# A nanobody against a bacterial acyl carrier protein

The nanobody covers a patch of bacterial acyl carrier protein made of helices and adjoining loops, where exposed hydrocarbon side chains lie among acidic ones. All structures and binding outcomes here are computer predictions, and none has been measured.

Target sequence: MDRSKLLEQVVDVIADTLSVKKEAINEDTNLVDDIQVDSLDMVDLVLAIEQEFGIEIKDEDITPDIKTIKDVVELLEKYLKI

Starting nanobody: QVQLQESGGGLVQAGGSLRLSCAASGNIFRIYFMGWYRQAPGKERELVAGILRSGGTDYADSVKGRFTISRDNAKNTVYLQMNSLKPEDTAVYYCAVAALLSPGSRRAQHYWGQGTQVTVSS

The predicted pose of the binder on its target:
Amino acid sequence: MDRSKLLEQVVDVIADTLSVKKEAINEDTNLVDDIQVDSLDMVDLVLAIEQEFGIEIKDEDITPDIKTIKDVVELLEKYLKI
Amino acid sequence: QVQLQESGGGLVQAGGSLRLSCAASGNIFRIYFMGWYRQAPGKERELVAGILRSGGTDYADSVKGRFTISRDNAKNTVYLQMNSLKPEDTAVYYCAVAALLSPGSRRAQHYWGQGTQVTVSS
């Protein structure tokens, strides 16, 4: 899977889970500052990502260092080994 | 069925302290988040402090350095130590929990306490 398609899928999942328009989010979008994701929303997002991509994200990887959509994609690339 | 038992609210003078607690009980497979939101009259509910399963914490800017969230995993209980309280901290505080009820669940369920009033007098 190429990165451009992975990004599109991540944007789709995030938009659907958080009820935001996907046209308003991109790789540089900050989850907290731009779309007001809090820790409760982050739980919902992590579980949605796990379900969409068939992975299990370790607790140690669910950290405040995940700030942007790009950070989410990079974390996914690690789990999908691409 | 998940039940939340909140305690610790009340009336306190500015500069004082309160400790809120919230215990979750019932058939729970996994808790991902426990925390506190607050709502003052005429304002939107806002996150005050939360703690993730990983131990990571999240605080509103307005409470950083004054409030401390902690948990006791053996009791499924979260605590909010509120120090140096200000009149603007006056609100109803709601415990919030995100949890899976079974290993097969794919979406966390959100649970909210009934709310406890915190009033800080000047």

The patch runs from target Asp38 to Gln51 and from Asp59 to Pro64. Numbering is sequential along each chain and follows no antibody scheme. Mutations always belong to the nanobody, and each design is compared with the current lead, initially the starting sequence.

## p.Phe33Tyr + p.Leu52Met + p.Ser54Arg + p.Arg106Lys

In CDR1, Phe33 rests on target Ser39 and Leu40. In CDR2, Leu52 grazes target Ser39 and Val43, while Ser54 hydrogen-bonds to the target backbone at Ile62. Arg106 of CDR3 meets target Gln51. The design ranks far worse. It yields no reliable binding geometry, so no single mutation can be blamed.

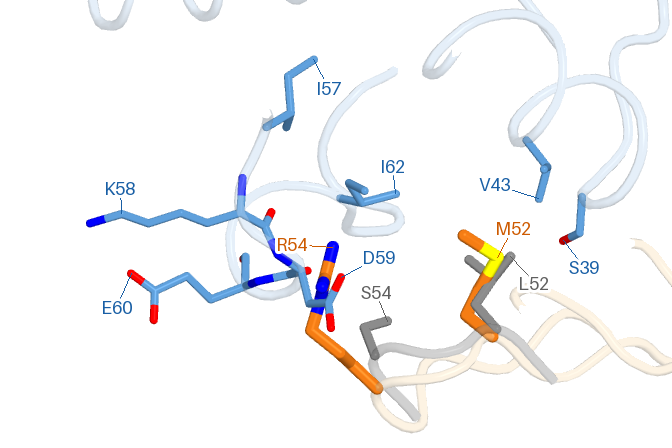
p.Ser54Arg and p.Leu52Met overlaid on the earlier pose near Ser39, Val43, Asp59 and Ile62, with old side chains gray, new ones orange and target residues blue. Each close-up shows one of several predicted models, with close polar atoms joined by dashes; the discussion ignores those that don't recur across predictions.

## p.Ser54Val

Valine replaces the serine bonded to the backbone of target Ile62. Binding is predicted to be weaker. Val54 leans on target Asp59, and nanobody Arg53 stops packing there. Lacking a hydroxyl, valine probably makes a poor substitute at this polar spot.

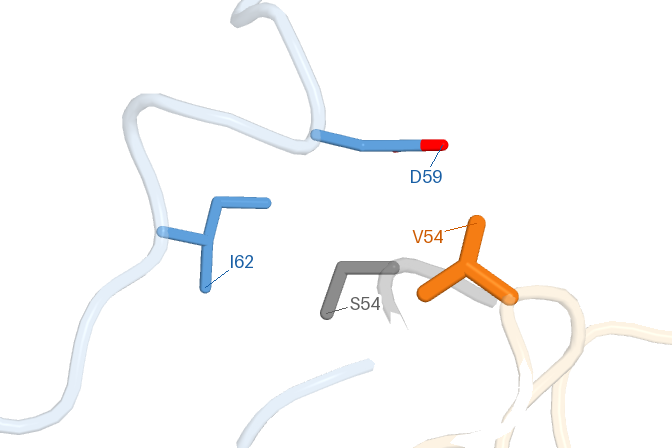
p.Ser54Val beside target Asp59 and Ile62.

## p.Tyr32Leu + p.Arg106Gln + p.Ala108Tyr + p.His110Arg

Tyr32 in CDR1 covers target Val43 and Leu47. In CDR3, Arg106 contacts target Gln51, Ala108 skims target Val43, Asp44 and Leu47, and His110 lies on target Leu40 while hydrogen-bonding to Asp44. This combination scores far below the current lead. Its placement is too uncertain to reveal why.

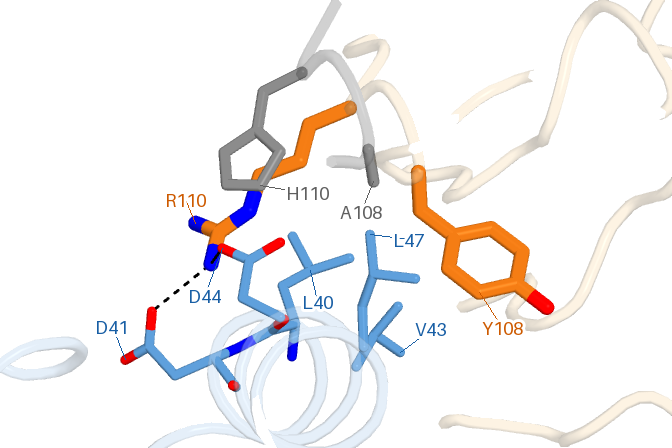
p.His110Arg and p.Ala108Tyr near target Leu40, Val43, Asp44 and Leu47.

## p.Phe33Gly + p.Leu52Met + p.Ser54Asn + p.Arg107Gln

Phe33 and Leu52 face target Ser39, Ser54 bonds to target Ile62, and Arg107 in CDR3 brushes target Leu47. The result is a much poorer predicted binder, with no dependable pose. Removing the ring at position 33 may contribute, but its effect is not isolated.

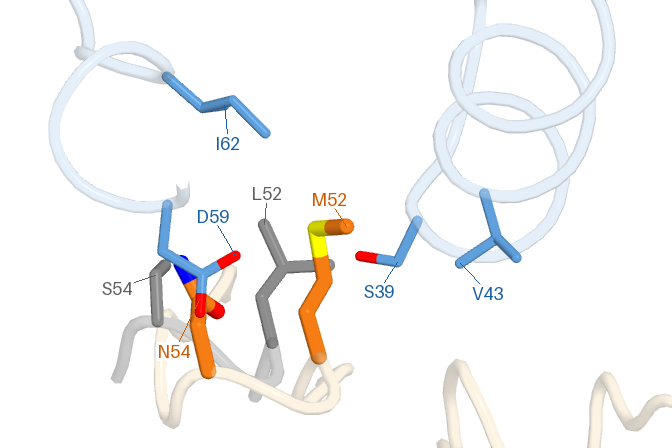
p.Leu52Met and p.Ser54Asn near target Ser39, Val43, Asp59 and Ile62.

## p.Asp58Lys

This mutation reverses the charge of a CDR2 aspartate that hydrogen-bonds to target Ser39. The design ranks worse. Lys58 hardly reaches that serine. Nanobody Ala98 gains contact with target Val43, but framework Tyr37 stops packing on target Asp38, and Ser54 loses its backbone bond. Even on an acidic target, added positive charge apparently cannot replace a well-placed hydrogen-bond acceptor.

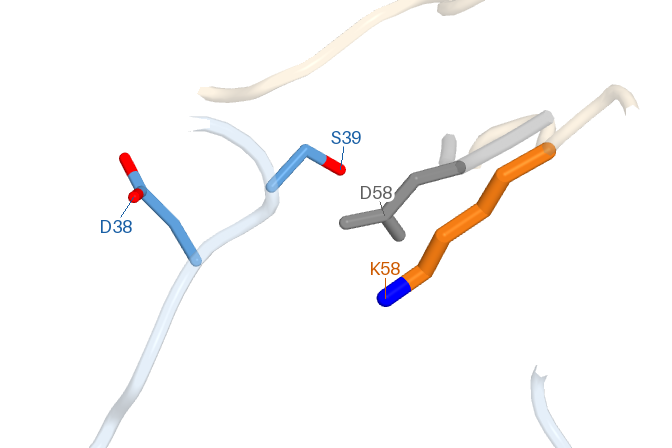
p.Asp58Lys beside target Asp38 and Ser39.

## p.Phe33Asn + p.Arg53Ile + p.Ser54Tyr + p.Arg106Tyr

Arg53 in CDR2 forms a salt bridge with target Asp59. Phe33, Ser54 and Arg106 engage target Leu40, Ile62 and Gln51, respectively. Predicted binding falls sharply, and without a credible complex the causes cannot be separated.

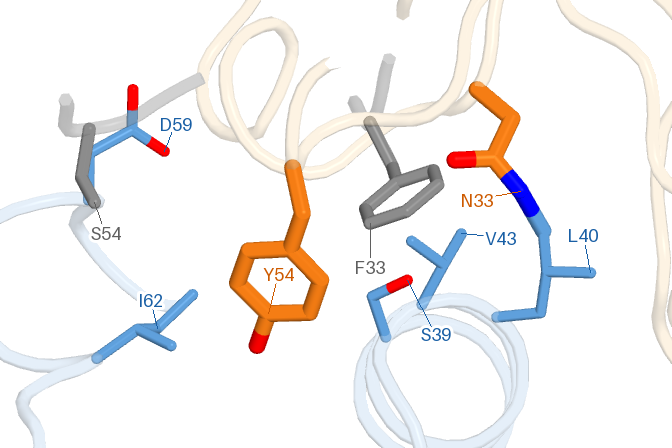
p.Phe33Asn and p.Ser54Tyr near target Ser39, Leu40, Asp59 and Ile62.

## p.Ser54Tyr

Here tyrosine alone replaces the serine that bonds to target Ile62. The design scores below the current lead. Tyr54 lies against target Asp59 and Ile62, while nanobody Arg53 again loses its packing. The tyrosine hydroxyl probably sits too far out to reproduce serine's bond.

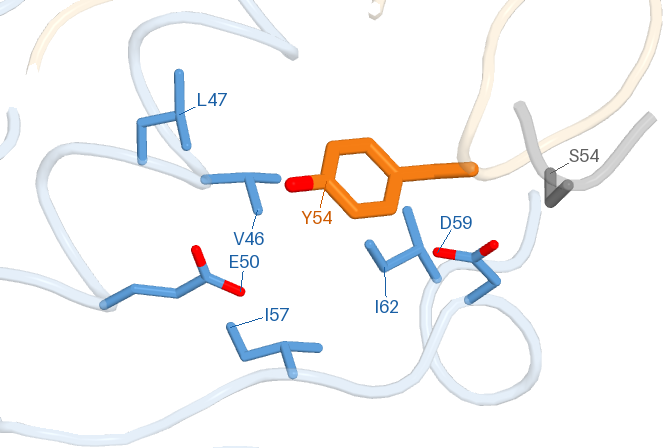
p.Ser54Tyr with target Leu47, Asp59 and Ile62.

## p.Leu52Gly

Leu52 makes only glancing contact with target Ser39 and Val43. Removing its side chain gives a poorer predicted binder. Gly52 has no lasting contact, and Ser54 loses its backbone bond. Leucine may therefore fill useful space or steady CDR2.

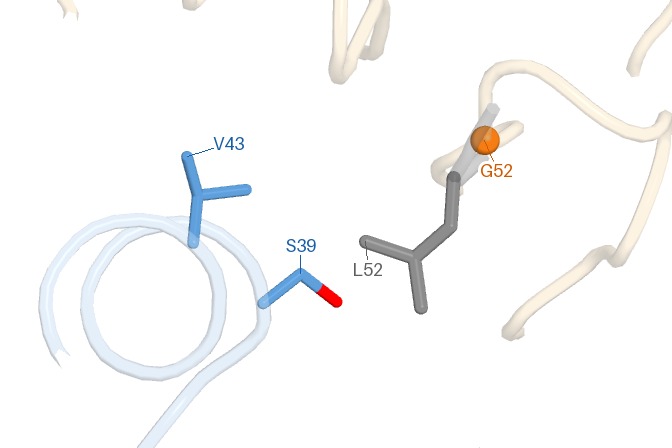
p.Leu52Gly opposite target Ser39 and Val43.

## p.Leu52Phe

The same leucine, just within reach of target Ser39 and Val43, becomes aromatic. The design is predicted to bind more tightly and becomes the current lead. Phe52 settles on both residues, and nanobody Ala98 now contacts target Val43. The broad ring seems to fill a gap, outweighing the loss of Ser54's hydrogen bond.

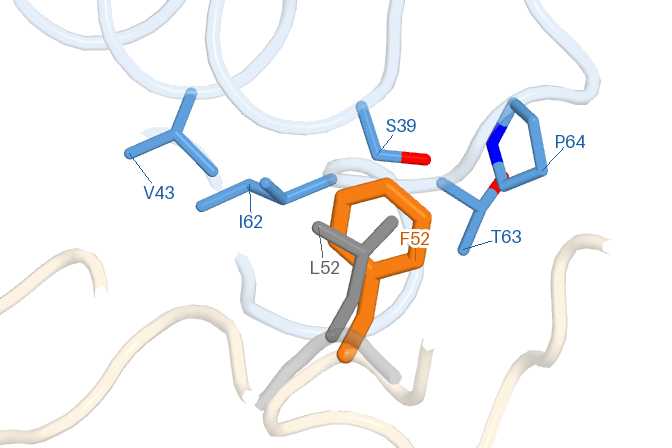
p.Leu52Phe with target Ser39, Val43, Ile62 and Pro64.

## p.Phe33Tyr + p.Phe52Ile + p.Arg53Tyr + p.Ser54Glu

Phe33 and Phe52 cover target Ser39, Leu40 and Val43 between them, while Arg53 and Ser54 contact target Asp59. This design ranks far worse. Tyr33 adds a hydrogen bond to target Ser39, but nanobody Asp58 loses its own. Ile52 has no stable contact, and Tyr53 and Glu54 only skim target Asp59. Lost packing and repulsion between the acids are both plausible causes.

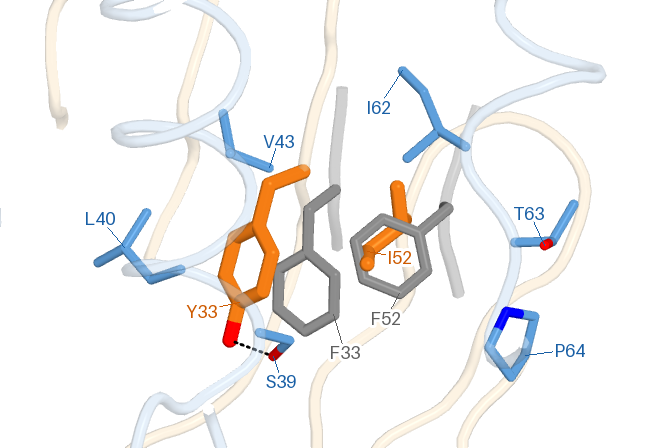
p.Phe33Tyr and p.Phe52Ile near target Ser39, Leu40, Val43 and Ile62.

## p.His110Lys

His110 lies against target Leu40 and Asp44, hydrogen-bonding to the latter. With lysine, the nanobody is predicted to bind more weakly. Lys110 still touches target Leu40 and forms a salt bridge with Asp44. That ion pair may not repay the cost of immobilizing a flexible chain in place of a compact ring.

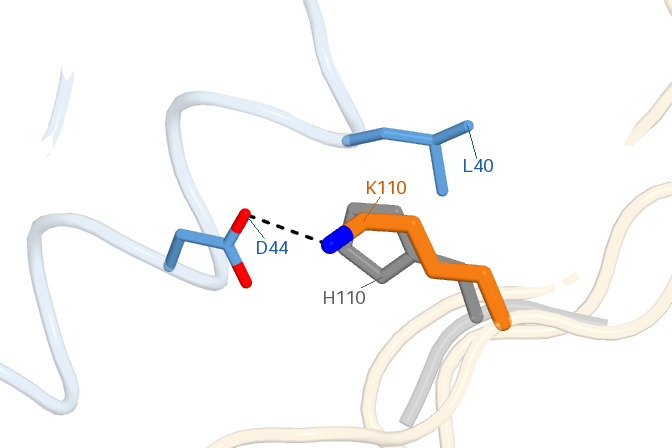
p.His110Lys beside target Leu40 and Asp44.

## p.Gly56Ser

Gly56 in CDR2 has no persistent contact with the target. The serine design scores above the current lead and succeeds it. Ser56 reaches target Thr63, and nanobody Phe52 now also meets target Ile62. A small side chain apparently extends the interface along this target loop.

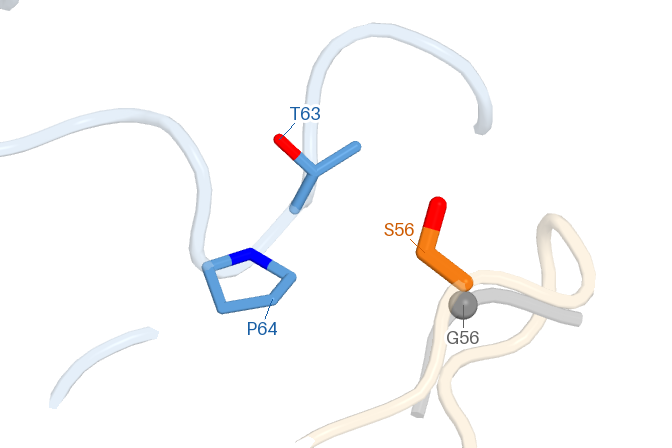
p.Gly56Ser beside target Thr63 and Pro64.

## p.Phe33Arg

Arginine replaces the ring resting on target Ser39 and Leu40. The design ranks far worse, and no trustworthy pose emerges. A charged group is probably ill suited to covering the target's leucine.

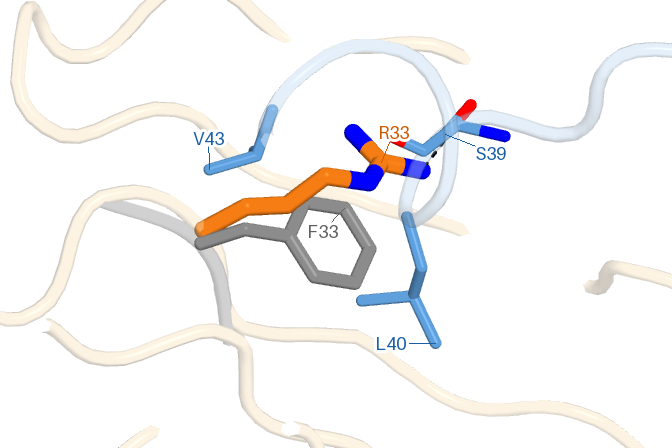
p.Phe33Arg near target Ser39, Leu40 and Val43.

## p.Phe33Ile + p.Phe52Met + p.Ser56Tyr + p.His110Asn

Phe33 and His110 flank target Leu40, Ser56 touches target Thr63, and Phe52 spans target Ser39, Val43, Ile62 and Pro64. Predicted binding is much weaker, and the arrangement is unresolved. Losing three interface rings at once could be responsible, as could the bulk added at position 56.

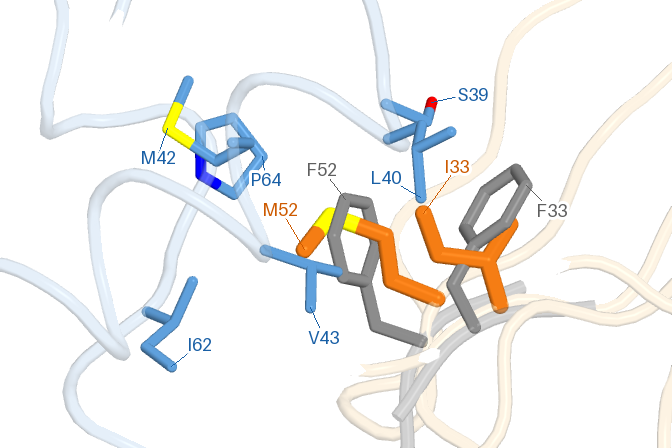
p.Phe52Met and p.Phe33Ile near target Ser39, Leu40, Val43 and Pro64.

## p.Phe33Asn

The phenylalanine on target Ser39 and Leu40 now becomes a small, neutral amide. This design scores far below the current lead and has no convincing pose. Together with the arginine result, it suggests that this position needs a broad nonpolar face.

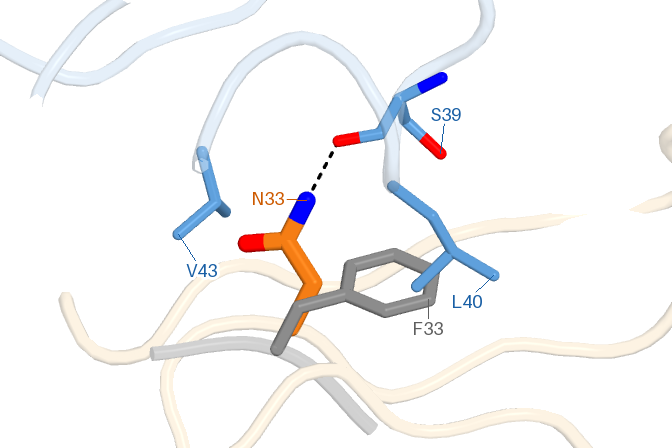
p.Phe33Asn near target Ser39, Leu40 and Val43.

## p.Phe33Tyr + p.Arg53Ile + p.Ala99Val + p.Arg107Ser

Phe33 sits on target Ser39 and Leu40, and Arg53 pairs with target Asp59. In CDR3, Ala99 makes no consistent contact and Arg107 grazes target Leu47. The combination is a better predicted binder and becomes the current lead.

Tyr33 preserves the ring contacts, and Ile53 lies against target Asp59 and Ile62. Nanobody Arg30 takes over the salt bridge, while Ser54 moves from target Asp59 to Glu60 and regains its backbone bond. Val99 and Ser107 add no contacts, and Tyr37 leaves target Leu40. The reorganization around target Ile62 may explain the gain, though no mutation can be credited individually.

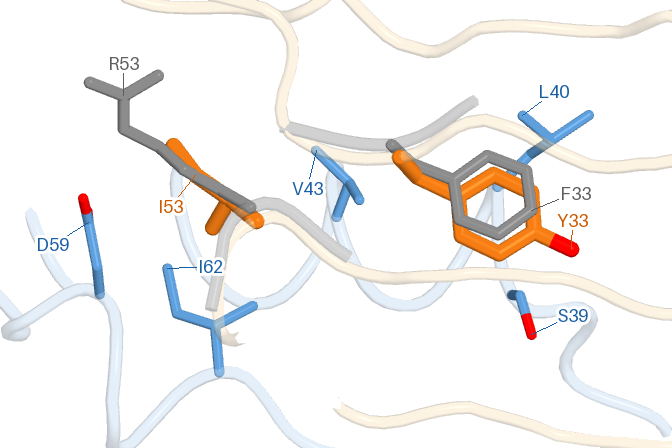
p.Phe33Tyr and p.Arg53Ile with target Ser39, Leu40, Asp59 and Ile62.

## p.Tyr32Val

Tyr32 now spans target Val43, Leu47 and Ile62. Shortening it to valine gives much weaker predicted binding. Val32 no longer reaches target Leu47, and nanobody Tyr37 loses its hydrogen bond to target Asp38. Hydrophobicity alone seems insufficient without the ring's reach.

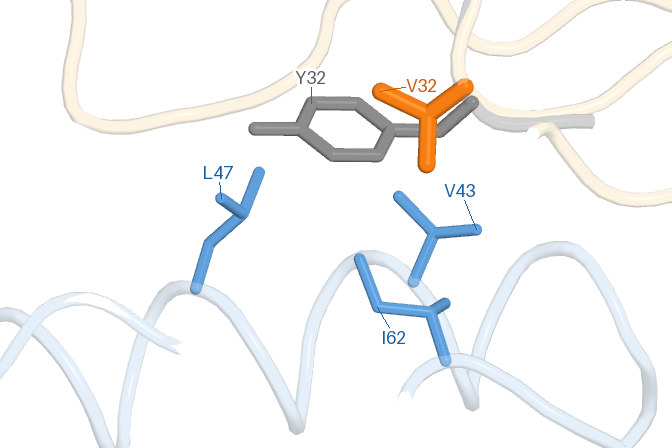
p.Tyr32Val facing target Val43, Leu47 and Ile62.

## p.Tyr33Phe + p.Ser54Gly + p.Ser56Leu + p.Ala98Gly

Tyr33 contacts target Ser39 and Leu40, and Ser54 meets target Glu60 and the Ile62 backbone. Ser56 touches target Thr63 and Pro64, while Ala98 in CDR3 abuts target Val43. The design ranks far worse. Phe33 and Leu56 keep their predecessors' contacts, but both glycines make only fleeting ones, and nanobody Tyr32 and Ile53 leave target Ile62. The glycines may loosen the loops, although neither is tested alone.

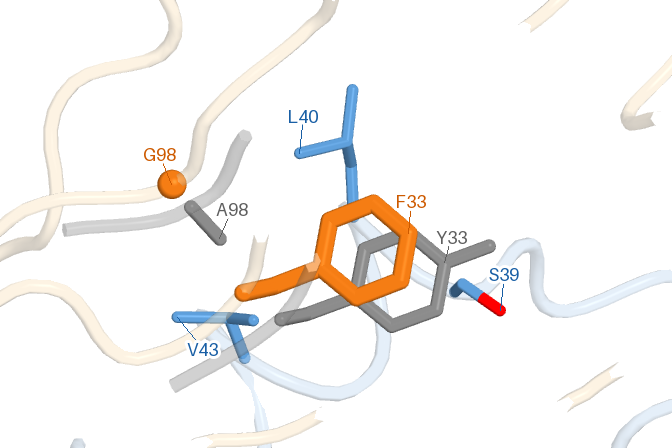
p.Tyr33Phe and p.Ala98Gly near target Ser39, Leu40 and Val43.

## The best design and what the target favors

The best design carries p.Phe33Tyr + p.Leu52Phe + p.Arg53Ile + p.Gly56Ser + p.Ala99Val + p.Arg107Ser. It ranks far better than the starting nanobody, with a confidently modelled interface.

Final nanobody: QVQLQESGGGLVQAGGSLRLSCAASGNIFRIYYMGWYRQAPGKERELVAGIFISGSTDYADSVKGRFTISRDNAKNTVYLQMNSLKPEDTAVYYCAVAVLLSPGSRSAQHYWGQGTQVTVSS

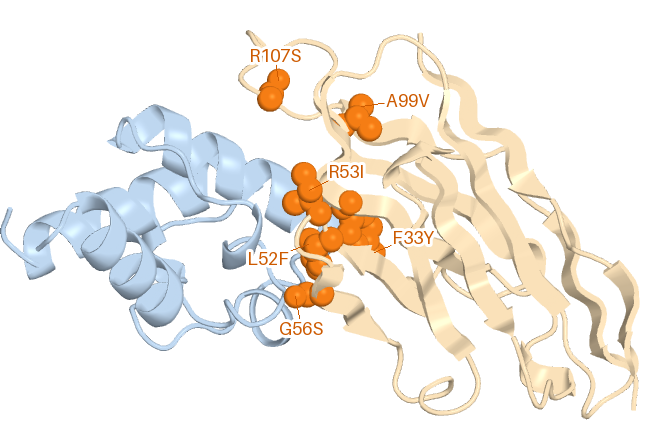
The final complex, with the target pale blue, the nanobody pale orange and the mutated side chains as orange spheres.

The predictions favor an aromatic core: nanobody Tyr32 across target Val43, Leu47 and Ile62, tyrosine or phenylalanine at 33 over target Ser39 and Leu40, and Phe52 between target Ser39 and Pro64. Nanobody Ala98, Leu100 and Trp112 complete the cover on target Val43, Leu47 and Leu40, respectively.

Around this core, they favor compact polar side chains: Ser54 at the backbone of target Ile62, Ser56 beside target Thr63, His110 at target Asp44, and aspartate over lysine at 58. Isoleucine is accommodated at 53 in a design where nanobody Arg30 pairs with target Asp59.

They argue against shrinking the core side chains, putting arginine or asparagine at 33, enlarging Ser54, or adding positive charge simply because the target is acidic.